The target is a YlxR family protein from Chloroflexota: MTRSTAKSKKSKRKPRHVPKRTCVGCRRVDEKRALIRVVRRPDGVFVDPTGKMPGRGAYLHDDPACWERGLQGALARALKTELTTEDQQRLQTFAATLKAHPAEEPDA

The starting antibody Fv, numbered sequentially along each chain: VH: QVQLVQSGAEVKKPGASVKVSCKAFGYTLTSYAIHWVRQAPGQGLEWVGWINIYNGNTNYAQKFQGRVTMTRDTSISTAYMELSRLRSDDTAVYYCARWNYSAREGKFKAYWGQGTMVTVSS VL: DIQMTQSPSSVSASVGDRVTIACRASQSIQDPLNWYQQRPGKAPQLLIYAADKLASGVPSRFSGSGSGTDFTLTINSLQPEDFATYYCQQMWSAPITFGGGTKLEIK

Backbone model:
């Protein structure tokens, strides 16, 4: 009986396990670094680019469709707070910088 | 790479309307928003508003509310700004712009059209 | 609305000088503060984003700093091509607003 043993590769510098989070807009899981954290603070709801701001957080893809669902209720539910007019304007201003999910060209 | 090309200069009389186009090359018009900014001769930059290309929603500066209409036609990668009831202080260069943040790269990029001169005179 | 107050409105300087331009927000913003350079007859070009990050291709003699309400653009060792008008821009909350501009002129 023979067994196949894969040869060990030269070690690469690798980060710790890449954390994953659920997008509250589409409910799909993705790598944390591909998601944008939104945080509830005592003075409002803010985009958290570093991921290090204290407070209750929620995550959204960098996709306009996820942000539409987020602003229509998913963020408020996840953060357990209402979004004020100021919160919505601030979050919409950030969302305006995102790129639409492109319709992928068929393979040539 | 990415290029925004605007329609040519316009000369209009007070009370008329103008419609400026902004065509995207190098990419389809898939950015979340296209912004419009104007600059009167010798003056600073003034934001007019944006159109959300994804859903067509608009956000206009209060000063233009009721006189500006922004639209898009994604099939030809073109955004439009129409300004009505023109007056002489609407004389300006009108720019379209795409301002994008990439979460994965942590980078911001700004692309501006070449500008469209709109002159409003009797 | 967030007003951006930019100072000075103009500055006269020589090649090799160091220039600092200030931009003050009427209310606290975090870091979505951009700086643009505009040459006569041209569209603005991004220099700095997120208060202190250099845009691609921008020389390291440009730097930005600040947070909250007070922001600065610094140009070390001015070059002939740096004589232009500079604008700050907040993207914290619509309406998007710009500072009034700073015209940098050769002395």
């Amino acid at each position: 009986m023979t067994r196949s043993t894969a040869k060990s590769k030269k070690s690469k510098r690798k980060p710790r396990h890449v954390p994953k989070r659920t997008c509250v807009g589409c409910r799909r899981v993705d790598e944390k670094r591909a998601l944008i954290r939104v945080v509830r603070r005592p003075d409002g709801v803010f985009v958290d680019p570093t991921g290090k701001m204290p407070g209750r957080g929620a995550y959204l893809h960098d996709d306009p469709a996820c942000w539409e669902r987020g602003l229509q209720g998913a963020l408020a539910r996840a953060l357990k707070t209402e979004l004020t007019t100021e919160d919505q304007q601030r979050l919409q201003t950030f969302a305006a910088t995102l790129k639409a999910h492109p319709a992928e060209e068929p393979d040539a | 790479q990415v290029q925004l090309v605007q329609s040519g200069a316009e000369v209009k009389k007070p009370g008329a309307s103008v419609k400026v186009s902004c065509k995207a090359f190098g990419y389809t018009l898939t950015s979340y928003a296209i912004h419009w900014v104007r600059q009167a001769p010798g003056q600073g930059l003034e934001w007019v508003g944006w159109i959300n290309i994804y859903n067509g929603n608009t956000n206009y500066a209060q000063k233009f509310q009721g006189r500006v209409t922004m639209t898009r036609d994604t099939s030809i990668s073109t955004a439009y700004m129409e300004l009505s009831r023109l007056r002489s202080d609407d004389t300006a260069v009108y720019y379209c712009a795409r301002w994008n943040y990439s979460a994965r790269e942590g980078k911001f990029k700004a692309y501006w059209g070449q500008g469209t001169m709109v002159t409003v005179s009797s | 609305d967030i007003q951006m107050t930019q100072s000075p409105s103009s500055v006269s300087a020589s090649v090799g000088d160091r220039v600092t331009i200030a931009c003050r927000a009427s209310q606290s913003i975090q870091d979505p503060l951009n700086w643009y350079q505009q040459r006569p007859g041209k569209a603005p070009q991004l220099l700095i984003y997120a208060a202190d990050k250099l845009a691609s291709g921008v020389p390291s003699r440009f730097s930005g700093s600040g947070s909250g309400t007070d922001f600065t653009l610094t140009i070390n060792s001015l070059q002939p091509e740096d004589f232009a008008t500079y604008y700050c821009q907040q993207m914290w909350s619509a309406p998007i607003t710009f500072g009034g501009g700073t015209k940098l002129e050769i002395k």

Every structure described here, and every gain, loss or tie in binding, is a computational estimate rather than a measurement.

## Step 1

Problem: Verdict on N to V at VH position 100 with S to N at VL position 93?

Solution: Predicted to be detrimental. VH V100 rests against target K99 but cannot supply the asparagine's hydrogen bond to the target T97 backbone. VL N93 gains a bond to the target R90 backbone, apparently without compensating. Only improvements are carried forward, so the parent sequence, the best design so far, is unchanged.

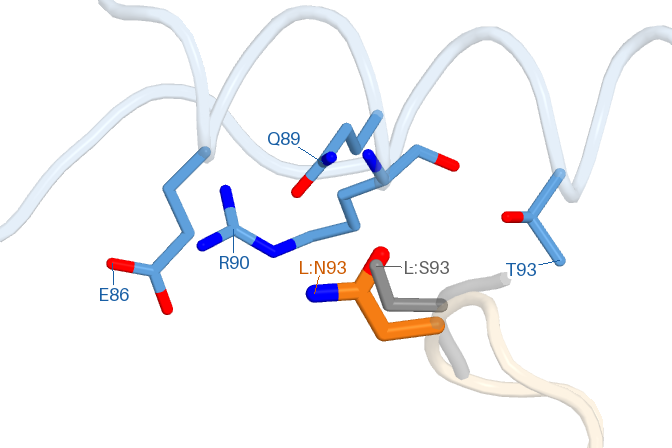
S (gray) to N (orange) at VL position 93, with target E86, Q89, R90 and T93 in blue. These views use one predicted model apiece and draw its polar contacts as dashes; the text goes by what most predictions agree on, which may be fewer bonds.

## Step 2

Problem: Does Y to L at VH position 32, with S to N at VL position 93, favour binding or disfavour it?

Solution: Strongly disfavours it, by prediction. VH Y32 lies against target P64, A95, A96 and L98, whereas leucine meets only K99. VL N93 hydrogen-bonds to target R90. Step 1 shares the VL mutation and suffers less, suggesting that losing the broad aromatic ring is costly.

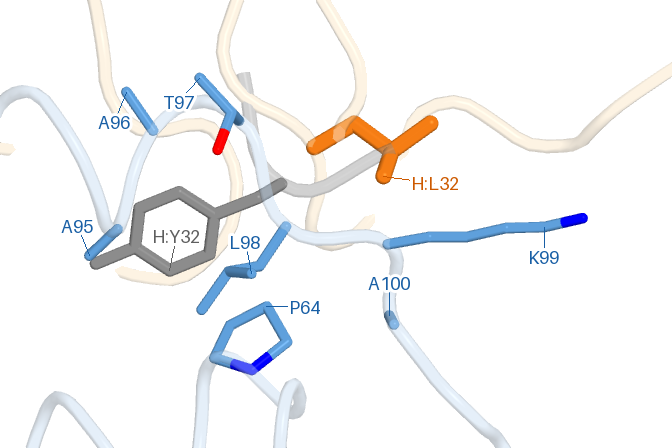
Y to L at VH position 32, with target P64 and A95 through A100.

## Step 3

Problem: Describe how the variant with S to Y at VL position 93 and A to H at VL position 94 binds compared with the parent sequence.

Solution: It is predicted to bind more weakly. The tyrosine reaches target F46, but the histidine, although still against target Q89, loses the alanine's backbone hydrogen bonds to Q89 and T93. The binder also shifts, perhaps to accommodate the added bulk.

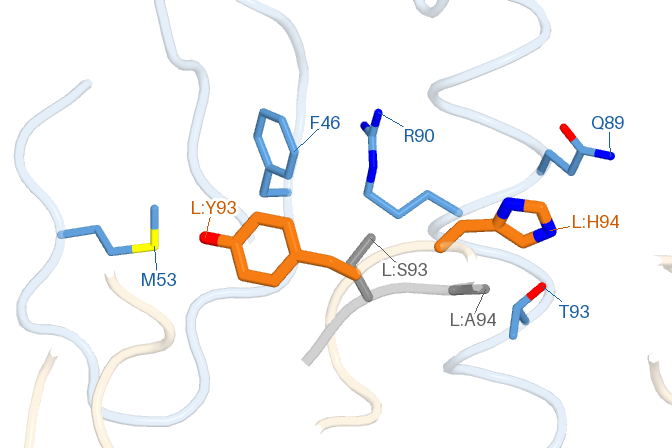
S to Y at VL position 93 and A to H at VL position 94, with target F46, Q89 and T93 and the old binder overlaid on the new pose.

## Step 4

Problem: Verdict on Y to N at VH position 54 with W to I at VL position 92?

Solution: Neutral, as modelled. VH N54 gives up the tyrosine's contact with target P64 and A65, while VL I92 keeps target R90 but loses F46. A new backbone hydrogen bond between VH S31 and target A100 may offset these losses.

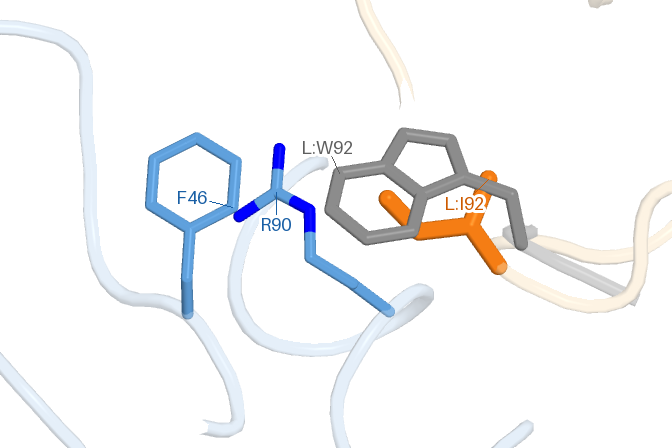
W to I at VL position 92, beside target F46 and R90.

## Step 5

Problem: Does T to I at VH position 30, with S to L at VL position 93, favour binding or disfavour it?

Solution: Neither, the prediction suggests. VH position 30 loses only a glancing contact. VL L93 settles against target E86, Q89 and R90, polar residues that probably offer a hydrophobic side chain little reward.

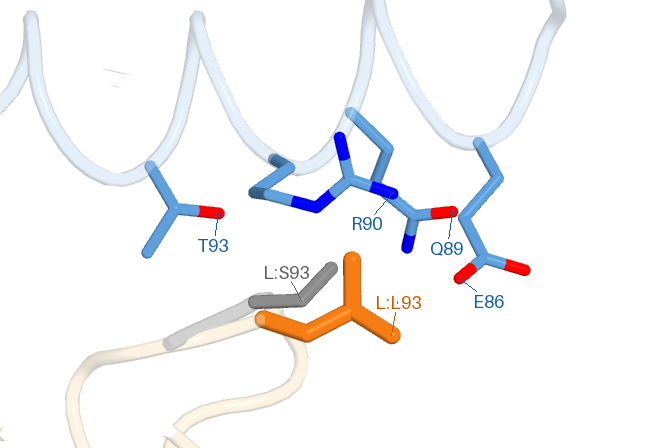
S to L at VL position 93, with target E86, Q89, R90 and T93.

## Step 6

Problem: How does the variant with W to S at VH position 50 and W to F at VL position 92 compare with the parent sequence?

Solution: It is predicted to bind more tightly, and becomes the parent sequence. VH S50 abandons the tryptophan's contacts with target Q92, T93 and A96, while VL F92 retains target F46 and R90. Elsewhere, VL Q30 reaches target F46, and VH S31 bonds backbone to backbone with target A100. Smaller side chains may let the loops seat better, though neither mutation can be credited alone.

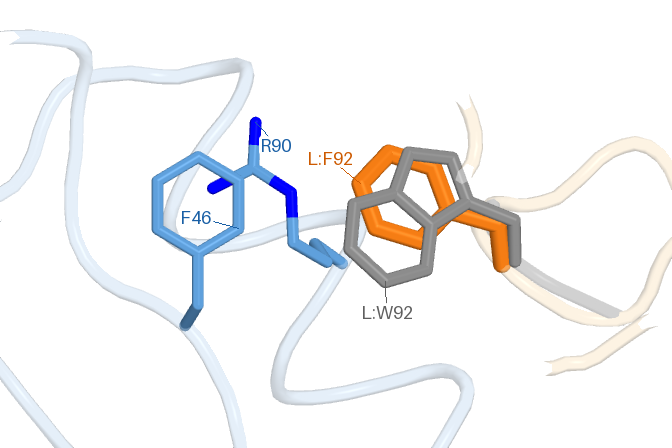
W to F at VL position 92, beside target F46 and R90.

## Step 7

Problem: Verdict on S to K at VH position 31 with Y to F at VH position 32?

Solution: Computed to be detrimental. The lysine forms a salt bridge with target D107 but loses the backbone hydrogen bond to A100. The phenylalanine stays against target K99 and adds L98. Plausibly, a charge pair near the target's tail is a poor exchange for backbone pairing.

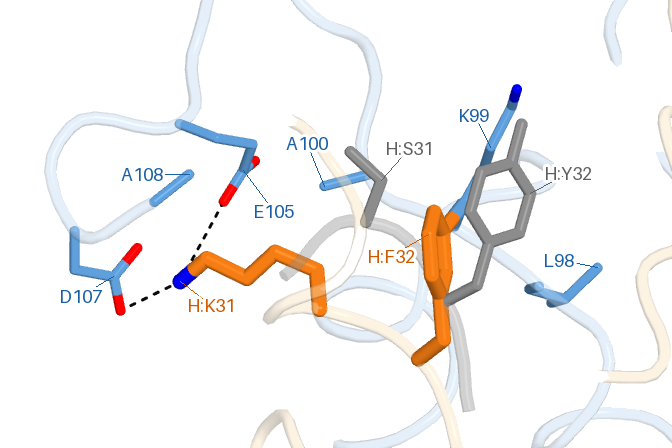
S to K at VH position 31 and Y to F at VH position 32, with target L98, K99, A100 and D107.

## Step 8

Problem: Does S to D at VH position 31, with M to L at VL position 91, favour binding or disfavour it?

Solution: Neither, as computed. VH D31 preserves both the contact with target K99 and the backbone bond to A100, which may explain why it is tolerated. VL L91 sits more firmly on target T97, without evident benefit.

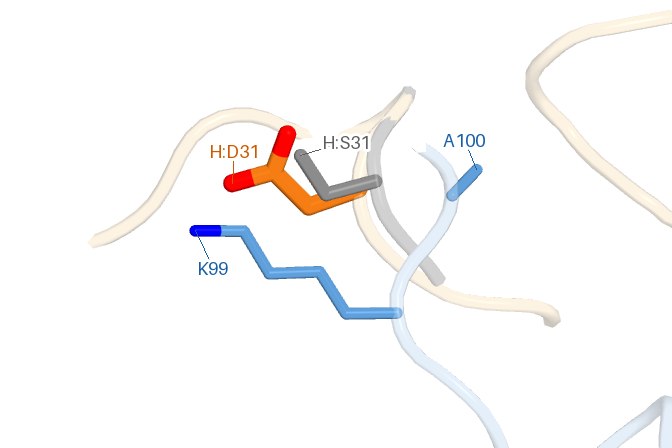
S to D at VH position 31, beside target K99 and A100.

## Step 9

Problem: Describe how the variant with W to F at VH position 99 and P to F at VL position 32 binds relative to the parent sequence.

Solution: Tighter binding is predicted, and both mutations join the parent sequence. VL P32 has no stable target contact, whereas phenylalanine reaches a hydrophobic patch formed by target V47, P49 and F94. VH position 99 only grazes target A96 and T97 with either ring. Covering the patch is the likelier explanation, although the mutations are not tested separately.

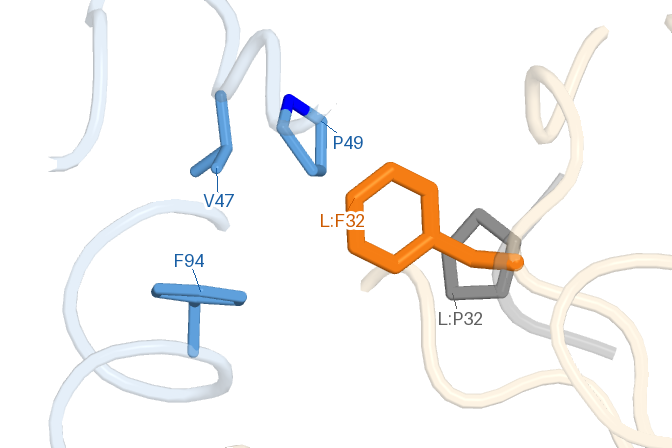
P to F at VL position 32, with target V47, P49 and F94.

## Step 10

Problem: Verdict on Y to F at VH position 32 with A to G at VL position 94?

Solution: Predicted to be neutral. The ring still lies along target T97, L98 and K99, so its hydroxyl seems dispensable, which points to the lysine as the liability in step 7. VL G94 loses contact with target Q89 but keeps its backbone bond to T93.

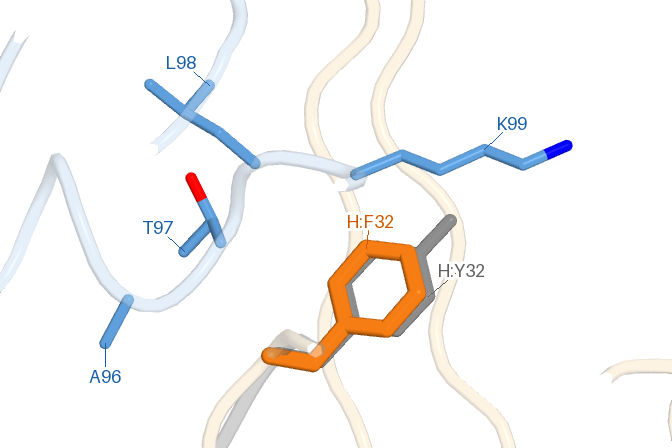
Y to F at VH position 32, alongside target A96 through K99.

## Step 11

Problem: Does R to D at VH position 104, with Q to A at VL position 30, favour binding or disfavour it?

Solution: Disfavours it, as modelled. Alanine cannot reproduce the glutamine's packing against target F46 and M53 or its hydrogen bond to the V47 backbone. VH D104 loosens the contact with target A34 and brings negative charge near D62. Either change could be responsible.

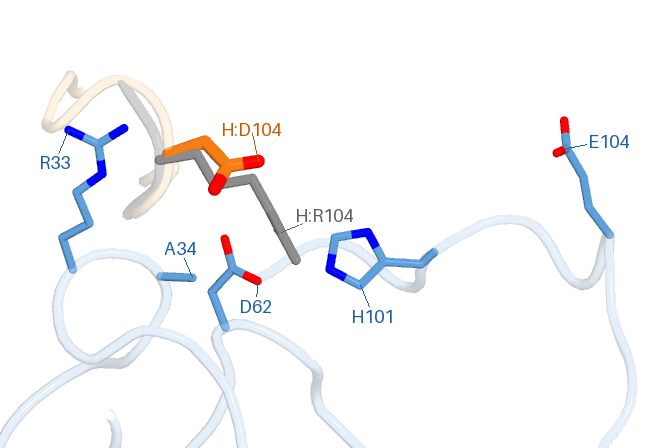
R to D at VH position 104, with target R33, A34 and D62.

## Step 12

Problem: How does the variant with Y to V at VH position 32 and R to T at VH position 104 compare with the parent sequence?

Solution: It is expected to bind more weakly. Valine meets target P64 and A96 and makes a backbone bond with L98, but the ring's packing along T97 through K99 disappears. Neighbouring VH S31 also releases target K99 and A100, while VH T104 merely brushes target D62. As in step 2, the missing ring is a plausible cause.

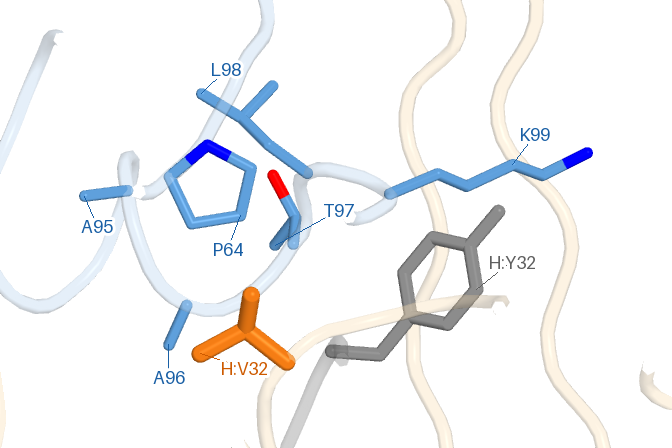
Y to V at VH position 32, with target P64 and A95 through K99.

## Step 13

Problem: Verdict on Y to W at VH position 54 with N to I at VH position 100?

Solution: Neutral, by prediction. Tryptophan keeps target P64 and A100 and trades packing against A65 and E68 for a hydrogen bond to E68, apparently an even exchange. VH position 100 hardly engages target T97 before or after.

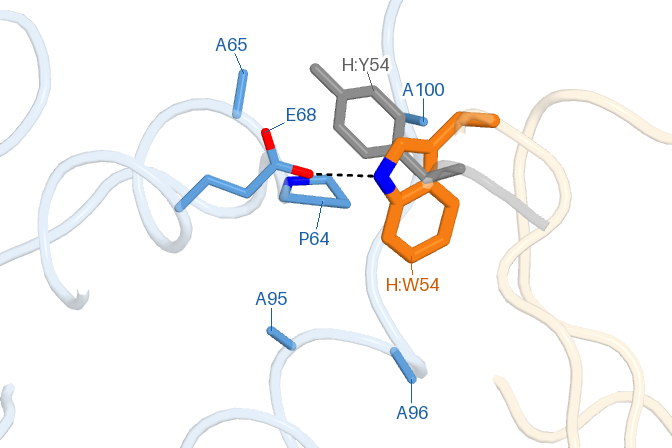
Y to W at VH position 54, with target P64, A65, E68 and A100.

## Step 14

Problem: Does Y to F at VH position 101, with F to H at VL position 92, favour binding or disfavour it?

Solution: Neither, it seems from the prediction. VH F101 loses target I36 but keeps F94 and the backbone bond with T97. VL H92 still meets target F46 and R90. Rings of similar size appear to do much the same work.

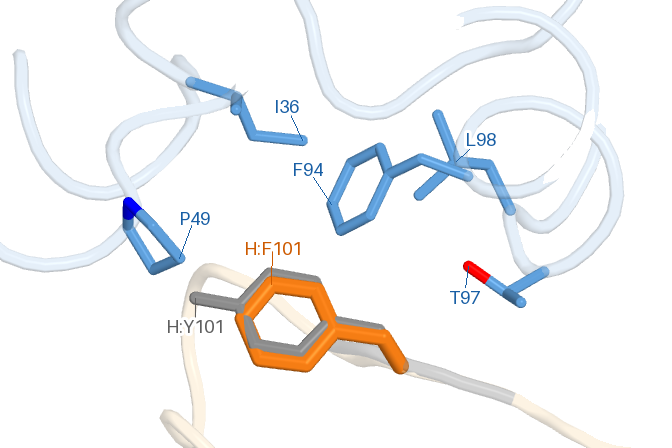
Y to F at VH position 101, with target I36, F94 and T97.

## Step 15

Problem: Describe how the variant with N to D at VH position 100 and S to D at VH position 102 binds compared with the parent sequence.

Solution: Its modelled binding is about the same. VH D100 only skims target T97, and VH D102 has no lasting target contact, so the new charges probably remain exposed to water.

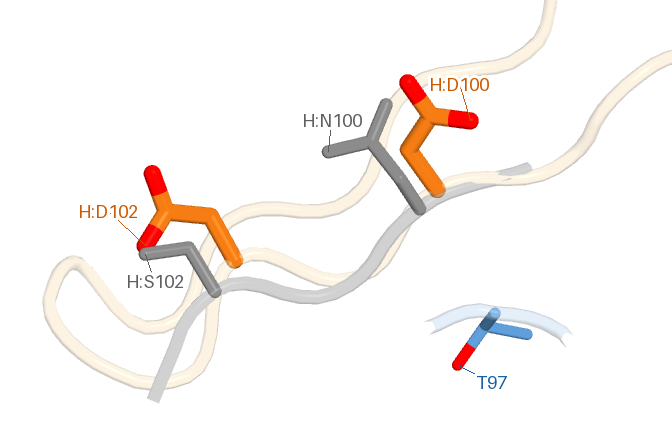
N to D at VH position 100 and S to D at VH position 102, with target T97.

## Step 16

Problem: Verdict on S to T at VH position 31 with Y to W at VH position 101?

Solution: Predicted to be detrimental. Threonine has a backbone bond with target A100 but loses the serine's packing against K99 and A100. Tryptophan exchanges target I36 for L98, and VH A33 loses its backbone bond with target A96. The larger side chains may disturb a close fit.

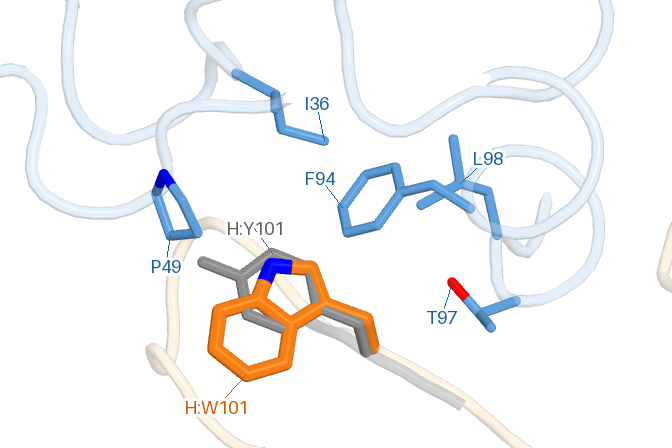
Y to W at VH position 101, with target I36, F94, T97 and L98.

## Step 17

Problem: Does N to Y at VH position 55, with F to R at VL position 32, favour binding or disfavour it?

Solution: Disfavours it, as computed. VH Y55 picks up target A65, but VL R32 loses target V47 and F94, keeping only P49, and the binder shifts. A charged side chain probably suits this hydrophobic patch poorly, consistent with step 9.

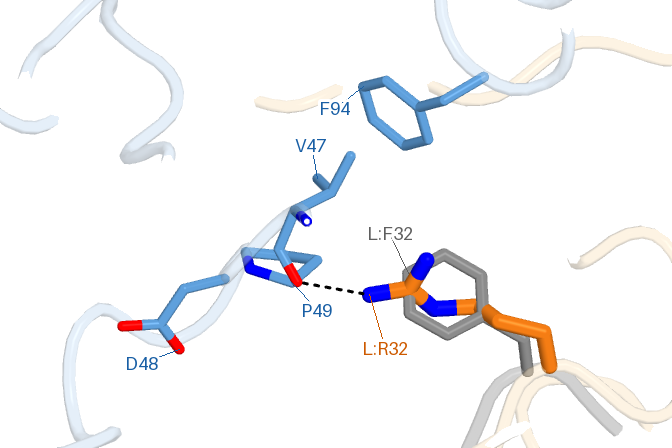
F to R at VL position 32, with target V47, D48, P49 and F94.

## Step 18

Problem: How does the variant with A to V at VH position 33 and R to L at VH position 104 compare with the parent sequence?

Solution: It is predicted to bind about equally. Valine replaces a backbone bond to target A96 with packing, and leucine gives up target A34. As the binder shifts, new hydrogen bonds from VH T30 to target A100 and from VH S31 to target A96 may compensate.

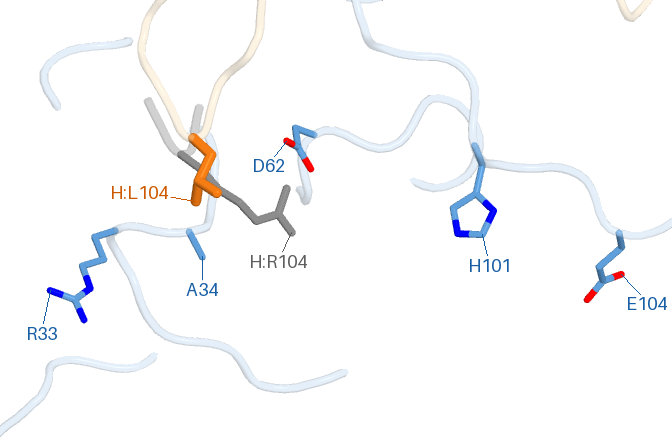
R to L at VH position 104, with target R33, A34 and D62.

## The resulting design

The best design comes from step 9 and is predicted to bind far better than the start, with a confidently modelled interface. It carries W to S at VH position 50, W to F at VH position 99, P to F at VL position 32 and W to F at VL position 92.

Its sequence: VH: QVQLVQSGAEVKKPGASVKVSCKAFGYTLTSYAIHWVRQAPGQGLEWVGSINIYNGNTNYAQKFQGRVTMTRDTSISTAYMELSRLRSDDTAVYYCARFNYSAREGKFKAYWGQGTMVTVSS VL: DIQMTQSPSSVSASVGDRVTIACRASQSIQDFLNWYQQRPGKAPQLLIYAADKLASGVPSRFSGSGSGTDFTLTINSLQPEDFATYYCQQMFSAPITFGGGTKLEIK

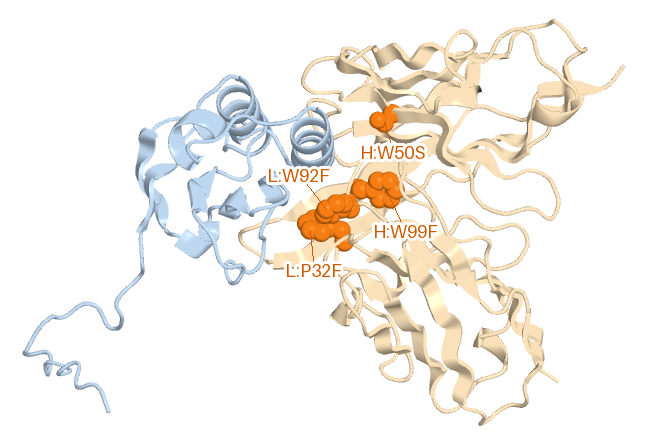
The final complex, with the target pale blue, the binder pale orange and the side chains that differ from the start as orange spheres.

Because the mutations come in pairs, preferences at single positions are inferences. The predictions favour phenylalanine at VL position 32, over target V47, P49 and F94. They favour tyrosine or phenylalanine at VH position 32, along target T97 through K99, and at VH position 101, against target F94. Around these rings, they favour serine or aspartate at VH position 31, bonded to target A100, and glutamine at VL position 30, bonded to target V47. A modest ring suits VL position 92, paired with serine at VH position 50, while alanine or glycine at VL position 94 preserves the backbone bond to target T93.

The predictions argue against aliphatic residues at VH position 32, arginine at VL position 32, and lysine or threonine at VH position 31. Tryptophan at VH position 101, histidine at VL position 94, alanine at VL position 30, and asparagine or tyrosine at VL position 93 also merit caution, since they appear only in variants predicted to bind more weakly.